Engineer: A loop tryptophan sits among tyrosines and prolines at this site on a pyridoxamine 5'-phosphate oxidase N-terminal domain-containing protein from the Terrabacteria group.

The target sequence is: MSKPPLTPKAAEMFARPNYATIACVRPDGQPVSVATWYLFEDGRVLVNMDAERRRLDYLRGDPRVSLTAMDPDDWITHVSVQGRVAEFVVDEELADIDRLAKHYTGKPYPVRDRKRVSAWIEIDTWHGWGSLKQS

The starting binder, a nanobody, is: QVQLVESGGGMVQPGGSLRLSCAASGFISGMDIMSWVRRAPGKGPEWVSYILEIFDITDYADSVKGRFTISRDNAKNTLYLQMNSLKPEDTALYYCARSKIGKSIDDIDIWGQGTQVTVSS

Analyst: That tryptophan is target W37, which meets the binder's CDR2 loop. The interfaces are generated by a model, and every effect on binding is predicted from them rather than measured. Numbering is sequential along each chain, with no antibody scheme.

Engineer: Take F55V with K100Y. Binder F55 rests on target A35, T36 and W37, while binder K100 grazes target D73. How is recognition affected?

Analyst: Predicted recognition suffers greatly. No reliable bound arrangement emerges, so contacts cannot tell us which replacement is responsible. The starting binder remains our template, the best design so far.

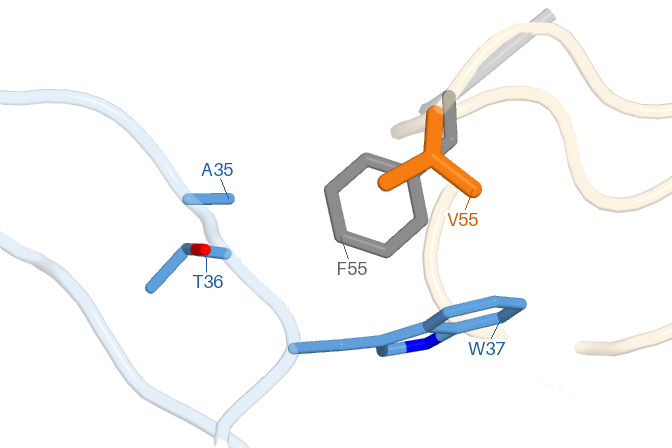
F55V is overlaid on the template's pose beside target A35, T36 and W37, with the old side chain gray, the new one orange and target residues blue. These views use one predicted model apiece and draw its polar contacts as dashes; only those that persist from model to model count as bonds in the text.

Engineer: In CDR1, binder M31 touches target Y19. Does M31F reduce affinity?

Analyst: No, modelled affinity seems steady, so the template stands. F31 reaches target A35 as well as Y19, and binder I101 adds target N18 and P72. Binder W47 leaves target K107, which may offset those gains.

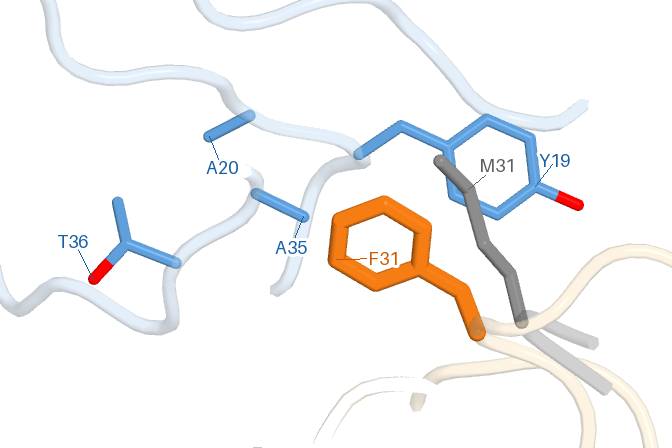
M31F is shown with target Y19, A20, A35 and T36.

Engineer: Assess F55Y, I101L and K103T together. Binder F55 covers target A35 through W37. In CDR3, I101 touches target Y19 and Y104, and K103 forms a salt bridge with target D73.

Analyst: This variant is predicted to gain affinity and becomes the template. Y55 hydrogen-bonds to target T36 and the W37 backbone, while L101 meets target P17, P72 and Y104. T103 trades the salt bridge for hydrogen bonds to target T105 and K107, both of which binder I105 releases. The new bonds may help, but no single replacement can take the credit.

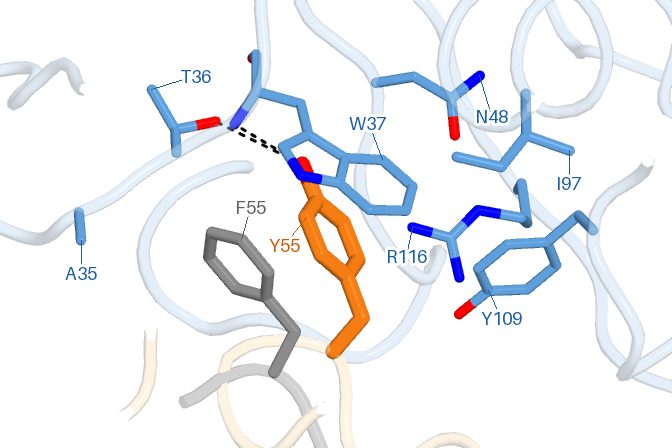
F55Y is shown among target residues including T36, W37 and Y109.

Engineer: Binder M31 still lies against target Y19. What does M31W do to recognition?

Analyst: Predicted recognition improves greatly, and W31 joins the template. It spans Y19, A20 and A35 on the target's strands, although binder D32 loses a hydrogen bond to that tyrosine. The broad indole probably covers this patch more fully than methionine or phenylalanine can.

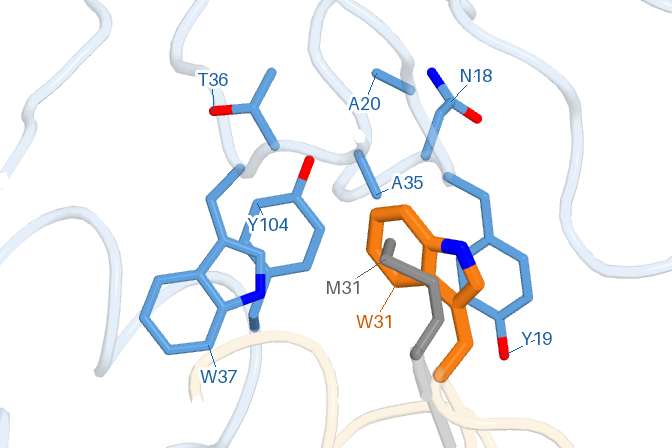
M31W appears with target residues including Y19, A20 and A35.

Engineer: In this template, binder L101 touches only target P17. Does L101I lower affinity?

Analyst: No, computed affinity rises, and I101 is carried forward. It contacts target P17, Y19, P72 and Y104, and binder K100 also settles against target P72. The two side chains are equal in size, so branching nearer the backbone seems to suit this cluster of rings.

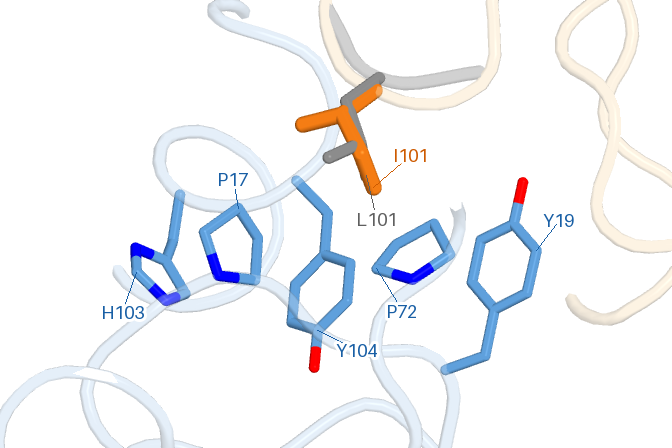
L101I is shown with target P17, Y19, P72, H103 and Y104.

Engineer: Binder I54 sits against target A35. Is I54Y likely to gain or lose affinity?

Analyst: It is expected to lose a great deal, so I54 stays. Y54 keeps the contact and adds a hydrogen bond to the target A35 backbone. However, binder Y55 loses its bond to target T36 and its contact with target Y109, and binder W31 shifts off target A20. The larger ring probably unsettles its neighbours.

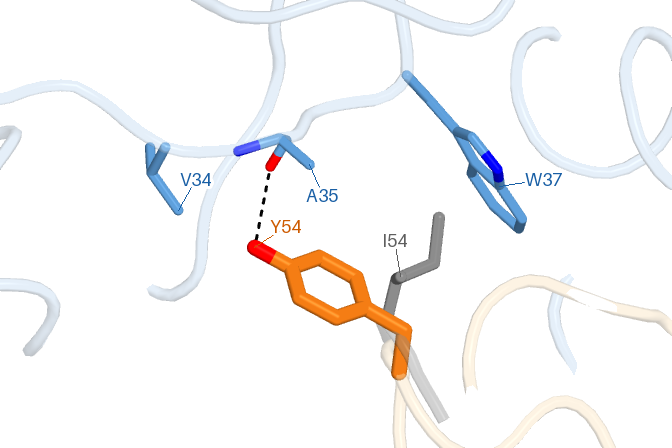
I54Y is shown beside target V34, A35 and W37.

Engineer: Binder G102 shares a backbone hydrogen bond with target Y104. Could you explain how G102V affects recognition?

Analyst: Recognition suffers badly in the prediction, and G102 stays. The variant has no dependable placement on the target. Valine may crowd this close backbone approach or resist a conformation that glycine adopts easily.

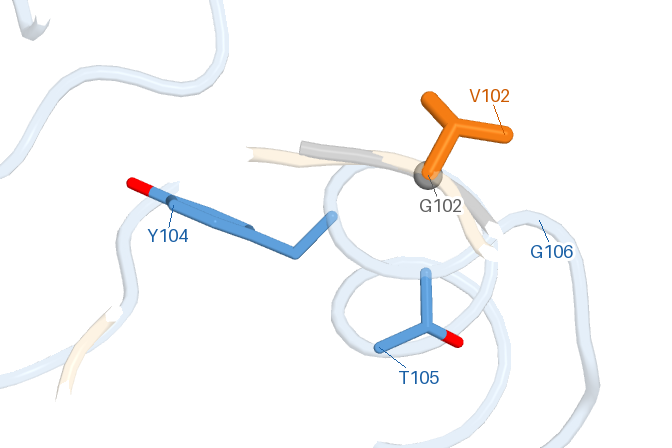
G102V is shown with target Y104, T105 and G106.

Engineer: Binder W31 covers target Y19, A20 and A35. Binder K100 hydrogen-bonds to target Y19 and P72 and pairs with the charge of target D73. Does W31M with K100W reduce affinity?

Analyst: Yes, predicted affinity falls steeply, and neither is kept. The binding geometry is uncertain. W31M undoes an earlier large gain and K100W removes the positive charge, so both may contribute.

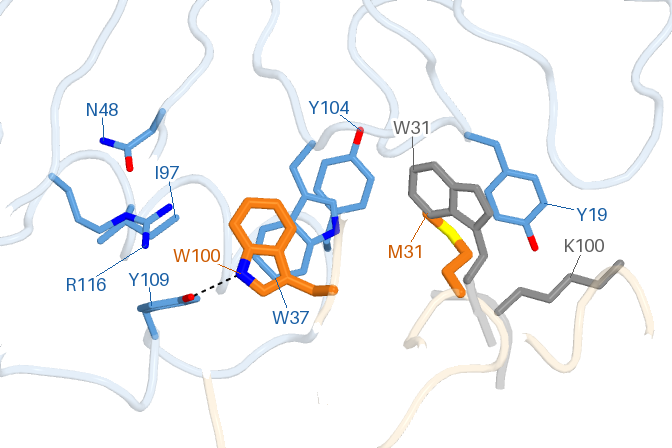
The W31M and K100W variant appears with target residues including Y19, W37 and Y104.

Engineer: Assess I54L, where the binder's isoleucine contacts target A35.

Analyst: Predicted affinity probably holds, and the template keeps I54. Leucine touches the same alanine, though binder K100 loses its backbone bond to target Y19 and its packing against target P72. A medium aliphatic side chain seems sufficient here.

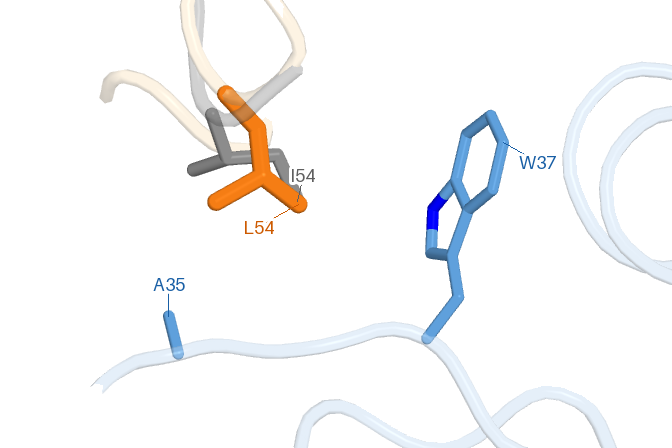
I54L is shown beside target A35 and W37.

Engineer: Binder K100 engages target Y19, P72 and D73, while binder T103 bonds to target T105 and K107. How does recognition respond to K100I with T103Q?

Analyst: Modelled recognition suffers greatly, leaving the template unchanged. There is no trustworthy complex to inspect. Isoleucine cannot form the salt bridge, and glutamine may be too long for threonine's bonds, but their effects cannot be separated.

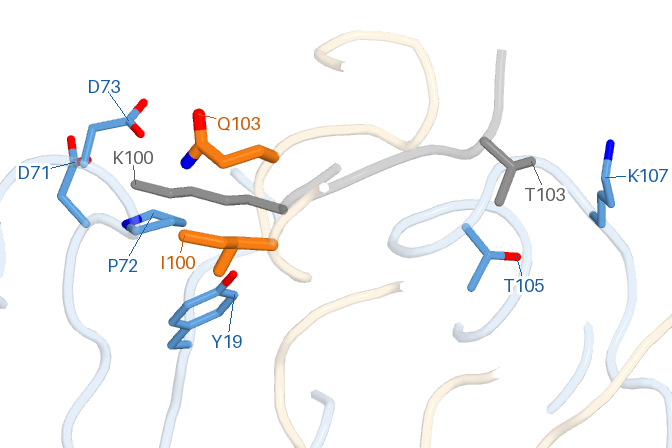
K100I and T103Q are overlaid on the template's pose near target residues including D73, T105 and K107.

Engineer: Binder T103 bonds to target T105 and K107 and also nestles against that threonine. Does T103V alone weaken binding?

Analyst: Yes, computed affinity drops sharply, so T103 stays. V103 retains the backbone-to-backbone bond with target T105 and touches target K107, but the other hydrogen bonds disappear, as does binder Y50's contact with that lysine. Valine has nearly threonine's shape, which points to the hydroxyl as the valuable feature.

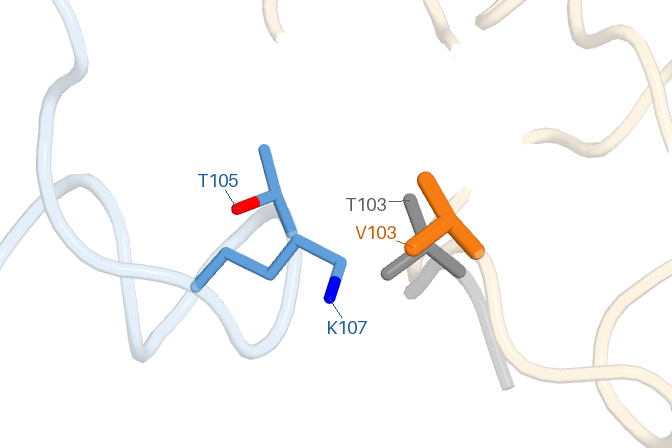
T103V is shown with target T105 and K107.

Engineer: Binder I33 touches target T105, binder Y50 touches target T105 and K107, and binder L52 meets target W37. Would I33L, Y50W and L52S together gain or lose affinity?

Analyst: A large loss is predicted, and none is adopted. With no settled binding mode, the cause is unclear. Altered branching, a bulkier ring or lost hydrophobic contact could each matter.

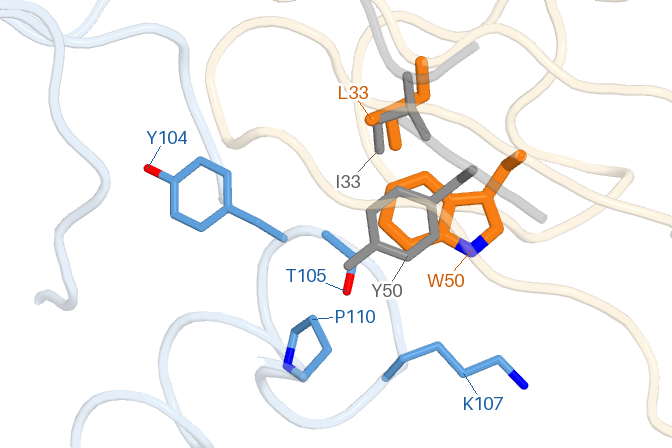
Y50W and I33L appear with target Y104, T105, K107 and P110.

Engineer: Returning to binder G102 and its backbone bond with target Y104, what does G102S mean for recognition?

Analyst: Predicted recognition is far poorer, so glycine remains. The model cannot place this variant with confidence. Serine is small and polar, suggesting that the difficulty goes beyond valine's bulk or hydrophobicity.

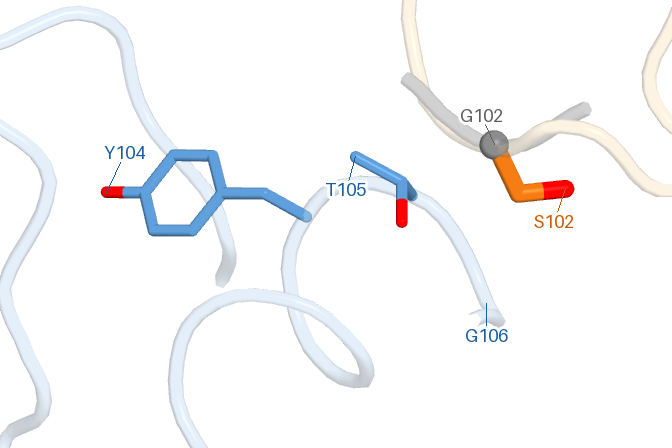
G102S is shown with target Y104, T105 and G106.

Engineer: Binder L52 contacts target W37, binder I54 contacts target A35, and binder Y55 engages target T36, W37 and Y109. Do L52F, I54W and Y55W together reduce affinity?

Analyst: Yes, expected affinity decreases greatly, and the template stands. No convincing complex emerges. Enlarging all three side chains may overcrowd CDR2, in keeping with I54Y, though no one replacement can be blamed.

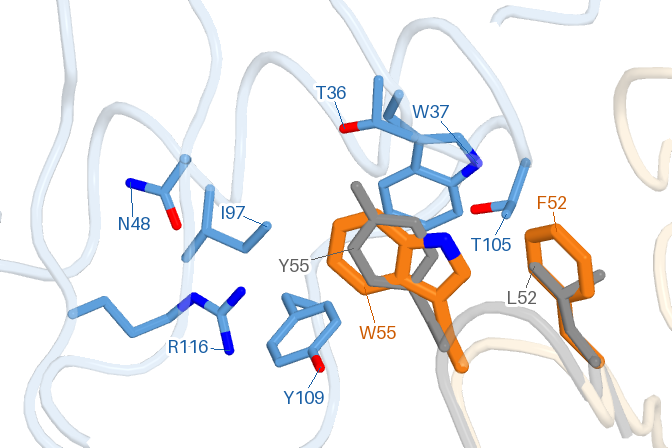
Y55W and L52F appear with target residues including T36, W37 and Y109.

Engineer: Assess G102Q, at the binder glycine whose backbone pairs with target Y104.

Analyst: It is predicted to lose much affinity and is set aside. Its position on the target is unresolved. Valine, serine and glutamine differ chemically yet fare alike, so this spot probably needs glycine's minimal size or backbone freedom.

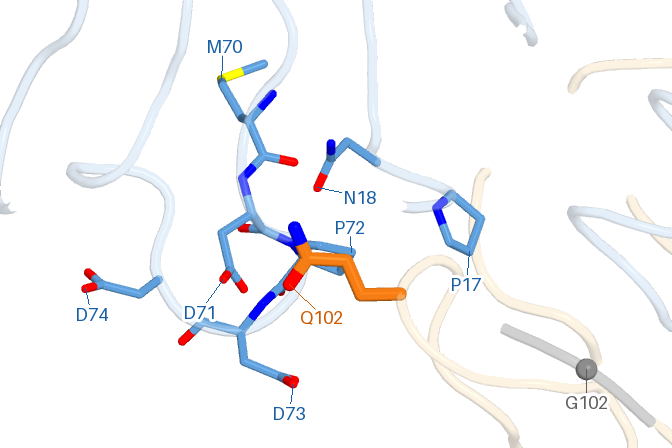
G102Q is overlaid on the template's pose, with target residues including P17, P72 and D73.

Engineer: Binder Y55 hydrogen-bonds to target T36 and W37 and touches target Y109, while binder I57 rests on target Y109 and P110. How do Y55F and I57L together affect recognition?

Analyst: Predicted recognition improves, and both enter the template. F55 gives up the hydrogen bonds and lies against target A35, T36 and W37. L57 reaches target W37 while keeping Y109 and P110. Elsewhere, binder K100 loses its hydrogen bond to target P72, and binder T103 its packing against target T105. Better nonpolar contact around the tryptophan may outweigh these losses, but neither replacement is isolated.

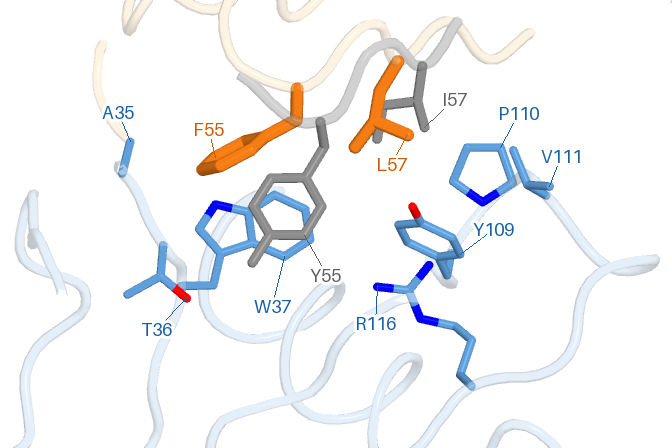
Y55F and I57L appear with target residues including A35, W37, Y109 and P110.

Engineer: Which design ranks highest overall?

Analyst: That last variant, which is predicted to bind far better than the start. It differs by M31W, I57L and K103T, with F55 and I101 back as they began.

Its sequence is: QVQLVESGGGMVQPGGSLRLSCAASGFISGWDIMSWVRRAPGKGPEWVSYILEIFDLTDYADSVKGRFTISRDNAKNTLYLQMNSLKPEDTALYYCARSKIGTSIDDIDIWGQGTQVTVSS

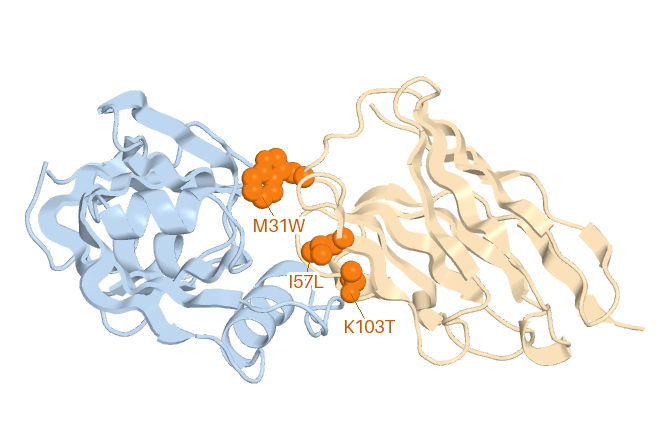
The whole complex shows the target in pale blue and the binder in pale orange, with side chains that differ from the start as orange spheres.

Engineer: What does this target want from a binder?

Analyst: The predictions favor a broad aromatic, tryptophan, at binder position 31, over target Y19 and A35. They favor a medium aliphatic residue at binder position 54, against that same alanine. Binder L52, F55 and L57 give target W37 hydrophobic surroundings, although the evidence for those comes only from combined replacements.

In CDR3, they favor isoleucine at 101 among the target's prolines and tyrosines, glycine at 102 against the target Y104 backbone, and threonine at 103 for hydrogen bonds to target T105 and K107. Binder K100 seems worth keeping opposite target D73, though it is never replaced alone.

They argue against bulky rings at binder position 54, a side chain at 102 and removal of the hydroxyl at 103. An added hydrogen bond seems a poor trade when it disturbs neighbouring contacts.